User: This site on carbonic anhydrase mixes aromatic rings, acidic side chains and exposed loop backbone, so a binder has to cover greasy surfaces while replacing the water around polar groups. How does this nanobody go about it?

Target: MSNDKNTVEESLLKLKKGNETYLNTSTCPGDVSPAIRKDTCENGQYPYAVVITCSDSRVIPESIFSAGIGELFVIRVAGNVISDHQLGSIEYAVDHLGSNLVVVLGHTNCGAVGAAIGGHTGGFIKSITDEIKAAIGEETDGYKASCLNVEHAISKIKDNLPMLNGSDSQCAKVIGAIYHINDGHVEFLD

Starting nanobody: QVQLVESGGGLVQPGGSLRLSCVASGFTLSPSKPFAMGWFRQAPGKEREGLSRIIIGGNGRTSYSDSVKGRFTISRDNAKNTVYLQMNSLKPEDTAVYYCAREKGGYPFSPESEYWGQGTQVTVSS

The predicted pose of the binder on its target:
């Protein structure tokens, strides 16, 4: 076979199976052994996916997807909002580290989404809540607002990073998902 | 044991094309874990400059420096254990010794690449 690269479909399957493992056991996180630590130190990282999610302490992407050292490129910021630093991080991982799947992972019971619904407008938190408010408009349902915020982030990523707009299954892709805090399930959005 | 051998250099007129080859031995381009390979060049009196990069075993993503983007294309043939650099629209400032390398630590365009070839001369002259 002349092509040995991991497909977008294979990357998505890894995330789905990782979440299934997470749901069915709490004892087998991904490989965090000294051997993989040494290997990635010497040979670098080539994560198969980028996960952009909230900084919420209940949302731990590596645990949720049963991922070990070097498997995921994780970007965290309150409310999983997108600015130039997130765009640069996504571009770096896709173009230079070989990630072919970008997941915007929102979650239920998100404090930043709740603050945007409620109209909190102080200090630097305002930069986050304004971005979320632009996404959700007058929506007041927390789950629906989280979905709208994810959709907004996806649109912003695609508008700024054209390498993620390909239609070929071998092209890098951006998708959305919602982590359900109450039961640990990741719901992948169409 | 690990070797990289470049070939395909030569003299070419401005606007011309060349295709460089880099044959790898001592490791495979069908690996169990991804790594990157790249092309670099060094003109007399200048530092080595990263030009193009390809991820082997990962998403296959290619990337290019601004100086060559749109003119140069990196590719590979896993069966021949070879990486290529197709150079089009060549300019006199492209005159240099061209090297392929296997990247150390996943640093894009890093001069700290682990293994280097001996180089192949490209001269663009009218």
């Amino acid at each position: 076979m002349s092509n040995d690269k991991n497909t977008v479909e294979e990357s998505l399957l890894k995330l789905k199976k990782g979440n299934e493992t997470y749901l069915n056991t709490s004892t087998c996180p991904g490989d965090v052994s000294p051997a993989i630590r040494k290997d990635t130190c010497e040979n670098g990282q080539y994560p198969y996916a980028v996960v952009i999610t909230c900084s919420d302490s209940r949302v731990i992407p590596e645990s949720i997807f049963s991922a070990g050292i070097g498997e995921l490129f994780v970007i965290r910021v309150a409310g999983n909002v997108i600015s130039d630093h997130q765009l640069g991080s996504i571009e770096y991982a896709v173009d230079h580290l070989g990630s072919n799947l970008v997941v915007v992972l929102g979650h239920t019971n998100c404090g930043a989404v709740g603050a945007a619904i409620g109209g909190h407008t102080g200090g630097f938190i305002k930069s986050i809540t304004d971005e979320i408010k632009a996404a959700i408009g007058e929506e007041t349902d927390g789950y629906k607002a989280s979905c709208l915020n994810v959709e907004h982030a996806i649109s912003k990523i695609k508008d700024n990073l054209p390498m993620l707009n390909g239609s070929d299954s071998q092209c890098a892709k951006v998708i959305g998902a919602i982590y359900h805090i109450n039961d640990g399930h990741v719901e992948f959005l169409d | 044991q690990v070797q990289l051998v470049e070939s395909g250099g030569g003299l070419v007129q401005p606007g011309g094309s060349l295709r460089l080859s880099c044959v790898a031995s001592g490791f495979t381009l069908s690996p169990s874990k991804p790594f990157a390979m790249g092309w670099f060049r060094q003109a007399p009196g200048k530092e080595r400059e990263g030009l193009s990069r390809i991820i082997i075993g990962g998403n296959g993503r290619t990337s290019y420096s601004d100086s060559v983007k749109g003119r140069f294309t990196i590719s590979r043939d896993n069966a021949k254990n070879t990486v290529y650099l197709q150079m089009n629209s060549l300019k006199p400032e492209d005159t240099a010794v061209y090297y392929c390398a296997r990247e150390k630590g996943g640093y894009p365009f890093s001069p700290e690449s682990e293994y280097w070839g001996q180089g192949t001369q490209v001269t663009v002259s009218s």

Reply: All structures and binding effects here are computed predictions, not laboratory measurements. Numbering is sequential along each chain, not an antibody scheme.

In the binder's CDR1, Lys33 forms a salt bridge with target Asp39, while Pro34 and Ala36 meet target Tyr46. In CDR2, Arg53, Ile55, Asn59 and Arg61 engage the target's Val94 to Asn100 stretch. In CDR3, Pro108 and Phe109 rest against target His96. This design is the baseline until a mutant improves on it.

User: If the binder carries p.Arg61Pro, does binding get stronger?

Reply: No, it is predicted to weaken. Binder Arg61 forms a salt bridge with target Asp95 and lies against target Met163. With proline, no reliable binding pose emerges. Losing the charge pair is a plausible cause, as is constraining the CDR2 backbone.

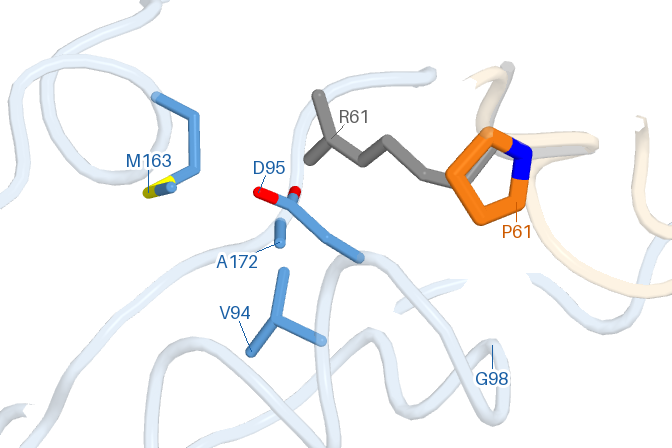
The p.Arg61Pro swap, with the old side chain gray, the new one orange and target residues including Asp95 and Met163 blue. In every panel, a dashed line is a polar contact in that particular model; only those that persist from model to model count as bonds in the text.

User: Does p.Ile55Leu undermine the baseline or build on it?

Reply: It undermines predicted binding. Binder Ile55 sits against target Gly98, and the leucine mutant cannot be placed with confidence. The side chains are equal in size, so branching probably matters at this CDR2 position.

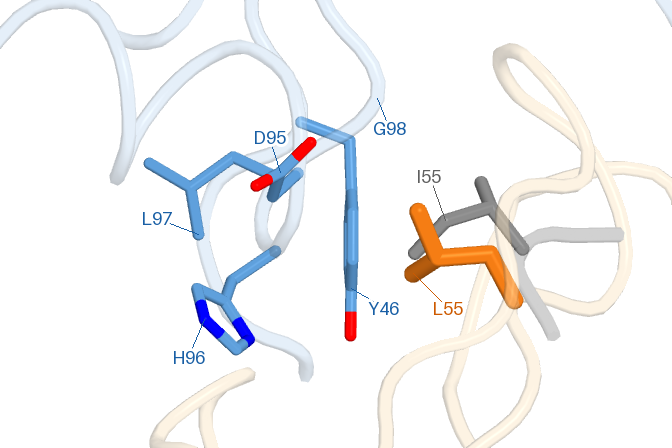
The p.Ile55Leu swap near target His96, Leu97 and Gly98.

User: How do you rate p.Lys33Phe?

Reply: Harmful, by prediction. Phenylalanine cannot keep the salt bridge from CDR1 to target Asp39, and the mutant's pose is uncertain. An uncharged ring may be a poor neighbour for that carboxylate.

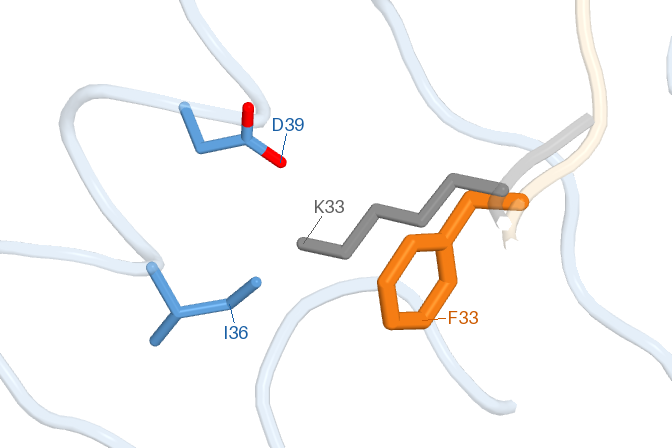
The p.Lys33Phe mutant laid onto the baseline pose, with target Ile36 and Asp39.

User: Does p.Pro34Leu + p.Asn59Ile bind more tightly than the baseline?

Reply: No, modelled binding is weaker. Binder Pro34 rests on target Tyr46, while binder Asn59 hydrogen-bonds to the backbone of target Val94, Gly98 and Ser99. An isoleucine side chain cannot make those bonds, but with paired swaps and no dependable pose, neither can be singled out.

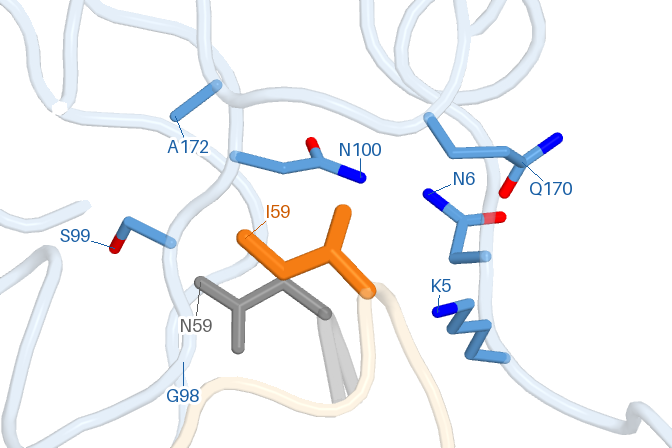
The p.Asn59Ile swap laid onto the baseline pose, near target Gly98, Ser99 and Asn100.

User: Would p.Pro108Ala strengthen binding?

Reply: No, binding is expected to weaken. The ring of Pro108 in CDR3 lies against target Tyr92 and His96, and the alanine mutant has no clear placement. Alanine offers those aromatic rings less surface and loosens the loop, either of which could matter.

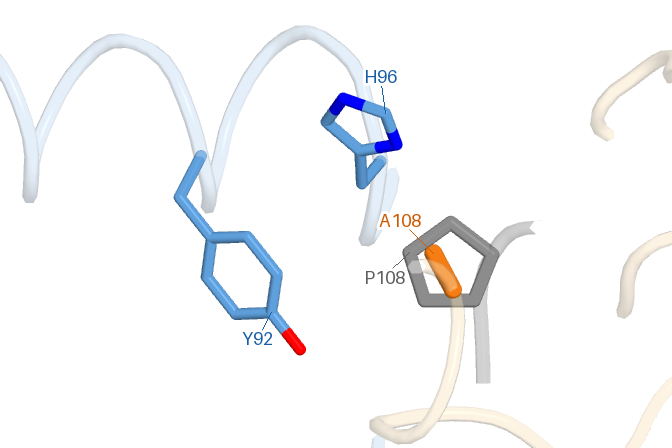
The p.Pro108Ala swap beside target Tyr92 and His96.

User: Does p.Phe35Val undermine what the baseline does?

Reply: No, it is predicted to build on it, and it becomes the baseline. Either residue at this CDR1 position only grazes target Tyr46. Elsewhere, binder Pro31 and Gly57 gain contacts with target Asp4, and the backbone of binder Thr62 bonds to target Gln170, while binder Arg61 leaves target Met163. The benefit seems indirect, perhaps from loops settling around a smaller side chain.

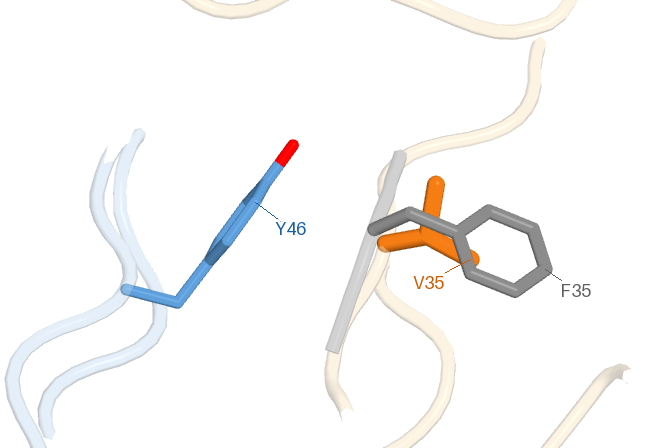
The p.Phe35Val swap beside target Tyr46.

User: How does p.Gly105Pro rate?

Reply: Very harmful, according to the prediction. Gly105 in CDR3 skims target Cys41, Asn43 and Gly44, and proline leaves no trustworthy pose. This close approach may need glycine's small size, flexibility or backbone NH, all of which proline removes.

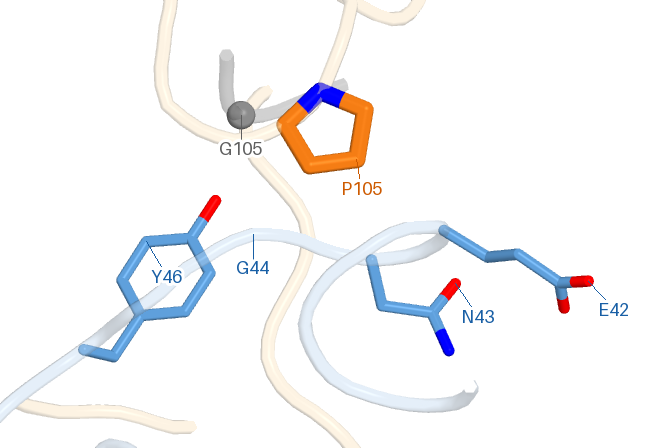
The p.Gly105Pro swap near target Glu42, Asn43, Gly44 and Tyr46.

User: Is binding tighter with p.Asn59Ser + p.Gly106Arg?

Reply: No, computed binding is weaker. Binder Asn59 bonds to the target backbone around Gly98, whereas Gly106 in CDR3 only brushes target Tyr92. Serine may be too short, or arginine too bulky. The mutant's pose is unresolved, and the effects cannot be separated.

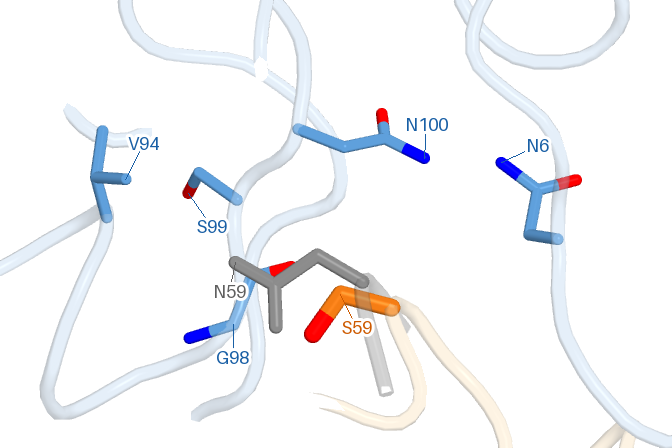
The p.Asn59Ser swap near target Val94, Gly98, Ser99 and Asn100.

User: If the binder carries p.Thr62Val, does binding get stronger?

Reply: No, predicted binding stays about the same, so the baseline keeps threonine. Thr62 in CDR2 hydrogen-bonds to target Gln170 through both backbone and side chain, while valine makes no lasting contact. Those bonds apparently add little, perhaps because water serves as well.

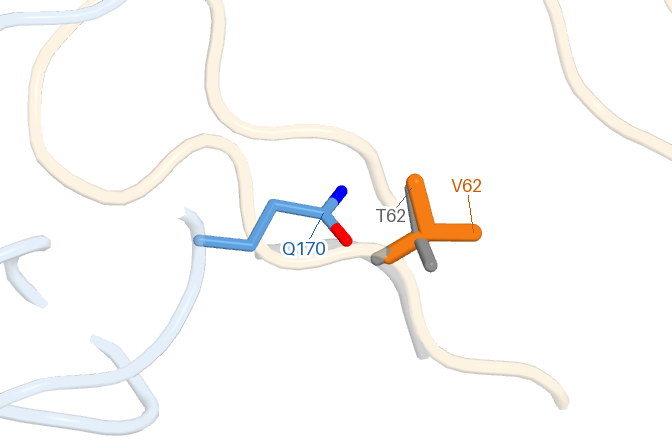
The p.Thr62Val swap beside target Gln170.

User: Does p.Tyr107Pro undermine the baseline or build on it?

Reply: It builds on it in the prediction and is carried forward. Tyr107 in CDR3 hardly reaches target Tyr92, but proline nestles against it. Binder Lys104 and Gly105 also engage target Asn43, and binder Ile55 meets target Leu97, although binder Arg53 loses its packing against target His96. Proline may hold the loop in a shape that fits.

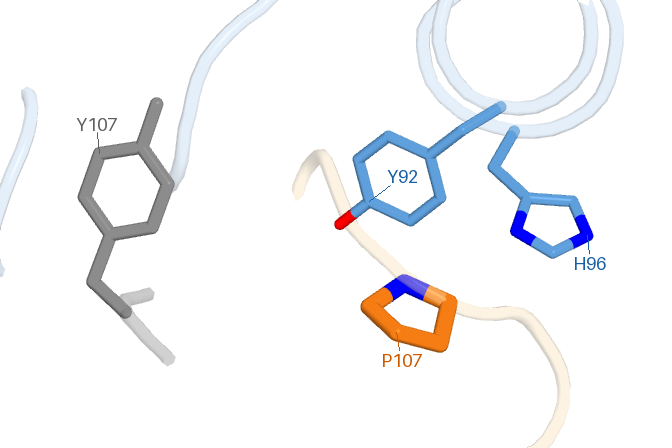
The p.Tyr107Pro swap with target Tyr92 and His96, the old binder laid onto the new pose.

User: How do you rate p.Glu103Ile?

Reply: Strongly harmful, by prediction. Glu103 in CDR3 only grazes target Tyr46, while isoleucine bonds to it through its backbone. Binder Lys33 and Arg61 also gain contacts with target Asp39 and Gln170, respectively. However, binder Gly105 loses a backbone bond with target Gln45, and binder Pro107 leaves target Tyr92. Glutamate may support a loop shape worth more than the new contacts.

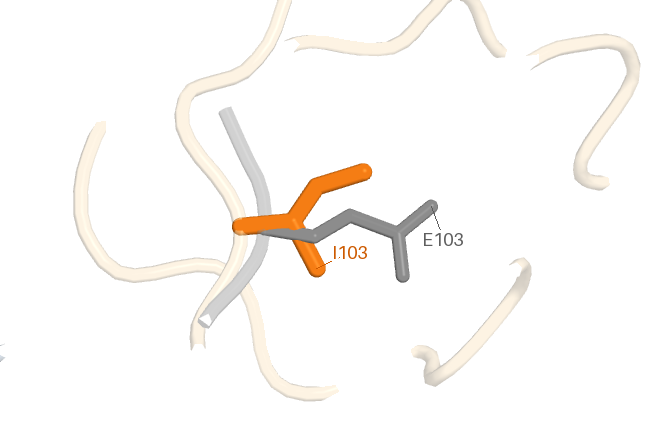
A close-up of p.Glu103Ile, with no target residue near enough to draw.

User: Does p.Glu114Asn bind more tightly than the baseline?

Reply: Yes, modelled binding is tighter, and the swap is kept. Glu114 in CDR3 has no stable partner on the target, whereas asparagine hydrogen-bonds to target Asn43 and the backbone of target Glu42. Binder Gly58 also gains a bond to target Asn6. The amide can donate hydrogen bonds, and it may also relieve repulsion near the acidic target Glu42.

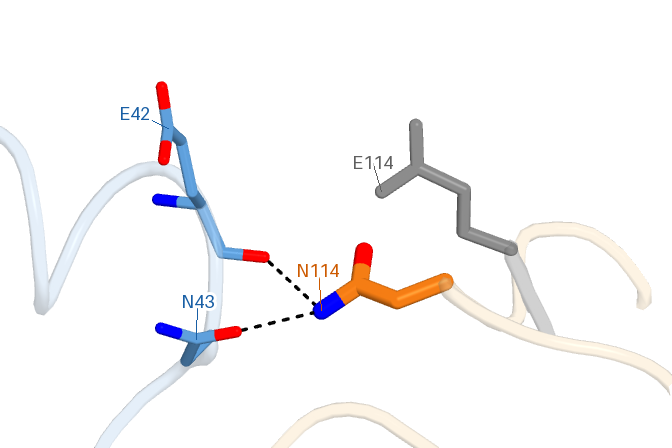
The p.Glu114Asn swap beside target Glu42 and Asn43.

User: Would p.Pro107Tyr strengthen binding in this baseline?

Reply: No, it is predicted to weaken it, so proline stays. The restored tyrosine loses the contact with target Tyr92, binder Lys104 no longer lies against target Asn43, and contacts with target Lys5 and Asn6 are lost. Gains at binder Lys33, Arg53 and Ile55 apparently fail to compensate, which supports a role for proline in organizing CDR3.

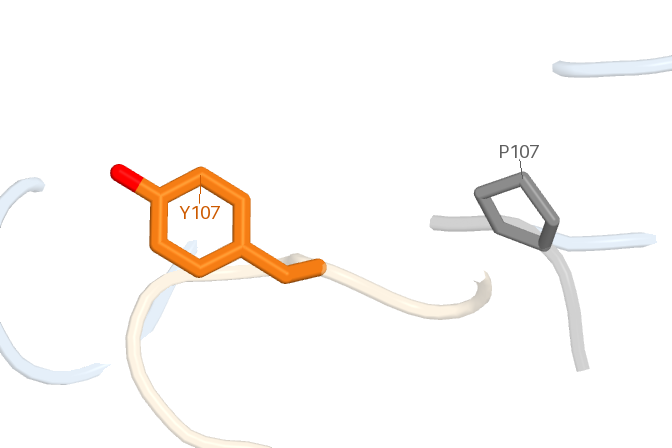
The p.Pro107Tyr swap, with the old binder laid onto the new pose and no target residue near enough to draw.

User: Does p.Pro31Ser undermine what the baseline does?

Reply: Yes, expected binding falls. Pro31 in CDR1 lies along target Asn3, Asp4 and Lys5, with a backbone bond to target Asn6. Serine holds none of these. Binder Ile55, Gly58 and Arg76 also lose contacts, though binder Lys33 regains its salt bridge. The rigid ring probably helps seat the target's N-terminal segment.

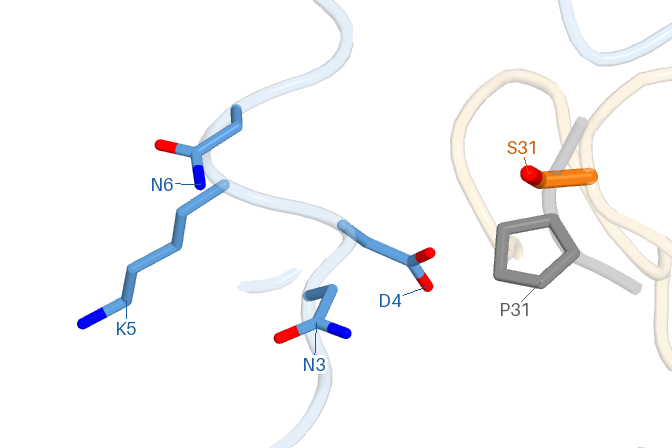
The p.Pro31Ser swap beside target Asn3, Asp4, Lys5 and Asn6.

User: How does p.Pro108Gly rate?

Reply: Harmful, the prediction says. Glycine gives up the proline's contact with target His96. Binder Lys104 and Gly105 lose contacts with target Asn43, although binder Ile55 gains one with target Gly98. Together with the alanine mutant, this suggests that the ring provides both surface and stiffness to CDR3.

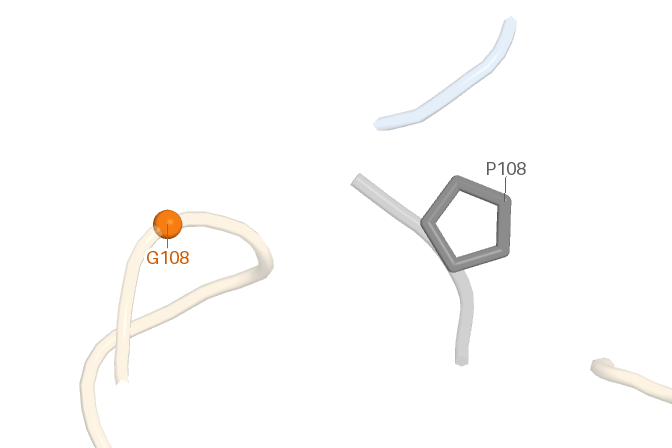
The p.Pro108Gly swap, with the old binder laid onto the new pose and no target residue near enough to draw.

User: Is binding tighter with p.Pro34Trp + p.Ser113Pro?

Reply: Yes, computed binding is tighter, and both swaps join the baseline. Where binder Pro34 rests only on target Tyr46, tryptophan spreads across target Asn6, Tyr46, Pro47, Tyr48 and Gly98, and hydrogen-bonds to that asparagine. Position 113 in CDR3 has no persistent target contact before or after. Binder Asn59 loses packing against target Ser99, and binder Arg76 a bond to the backbone of target Asp4. The broad indole is the visible explanation, but the proline could help by stiffening CDR3, and neither swap appears alone.

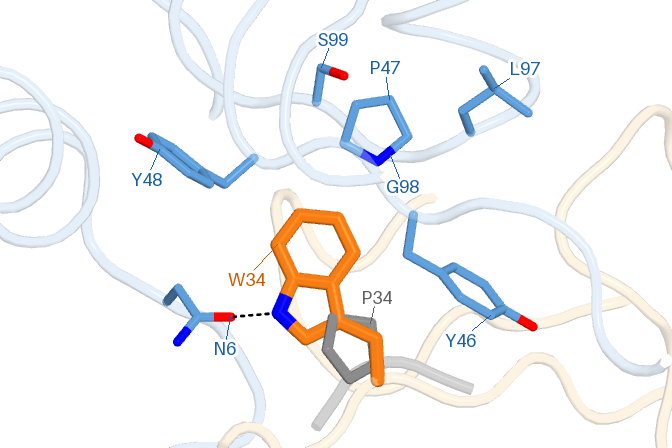
The p.Pro34Trp swap among target Asn6, Tyr46, Pro47, Tyr48 and Gly98.

User: Which design is best overall?

Reply: The one carrying p.Pro34Trp + p.Phe35Val + p.Tyr107Pro + p.Ser113Pro + p.Glu114Asn. It is predicted to bind far better than the starting nanobody, with a confidently modelled interface.

Final nanobody: QVQLVESGGGLVQPGGSLRLSCVASGFTLSPSKWVAMGWFRQAPGKEREGLSRIIIGGNGRTSYSDSVKGRFTISRDNAKNTVYLQMNSLKPEDTAVYYCAREKGGPPFSPEPNYWGQGTQVTVSS

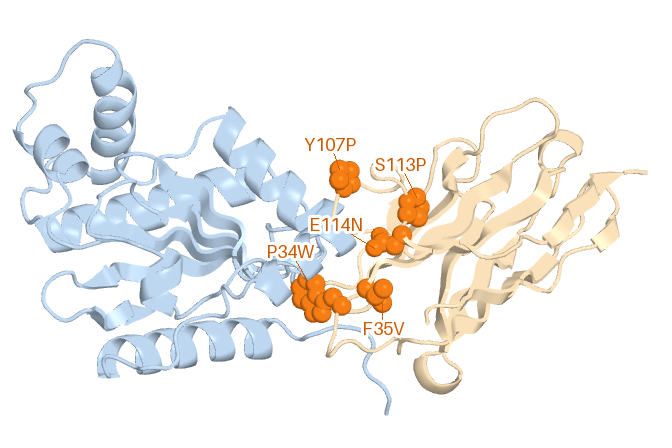
The whole final complex, with the target pale blue, the binder pale orange and side chains that differ from the start as orange spheres.

User: What does this target want from a binder?

Reply: The predictions favor rings against its aromatic patches: binder Pro107 on target Tyr92, binder Pro108 on target His96, and binder Trp34 around target Tyr46, though the tryptophan's benefit is known only alongside binder Pro113. They also favor binder Pro31 along the target's N-terminal segment, and valine over phenylalanine at binder position 35.

At the polar patches, they favor matched partners: binder Arg61 for target Asp95, the neutral amide of binder Asn114 for target Glu42 and Asn43, and probably binder Asn59 for the backbone around target Gly98, although that position changes only in paired swaps.

They disfavor proline at binder positions 61 and 105, leucine at 55, isoleucine at 103, phenylalanine at 33, and removing the prolines at 31, 107 or 108. Not every polar contact is worth pursuing: the bonds to target Gln170 seem dispensable, and the salt bridge to target Asp39 returns in several mutants predicted to bind more weakly. Above all, the predictions favor keeping CDR3 seated against the target, since the largest losses come from swaps at binder Glu103 and Gly105.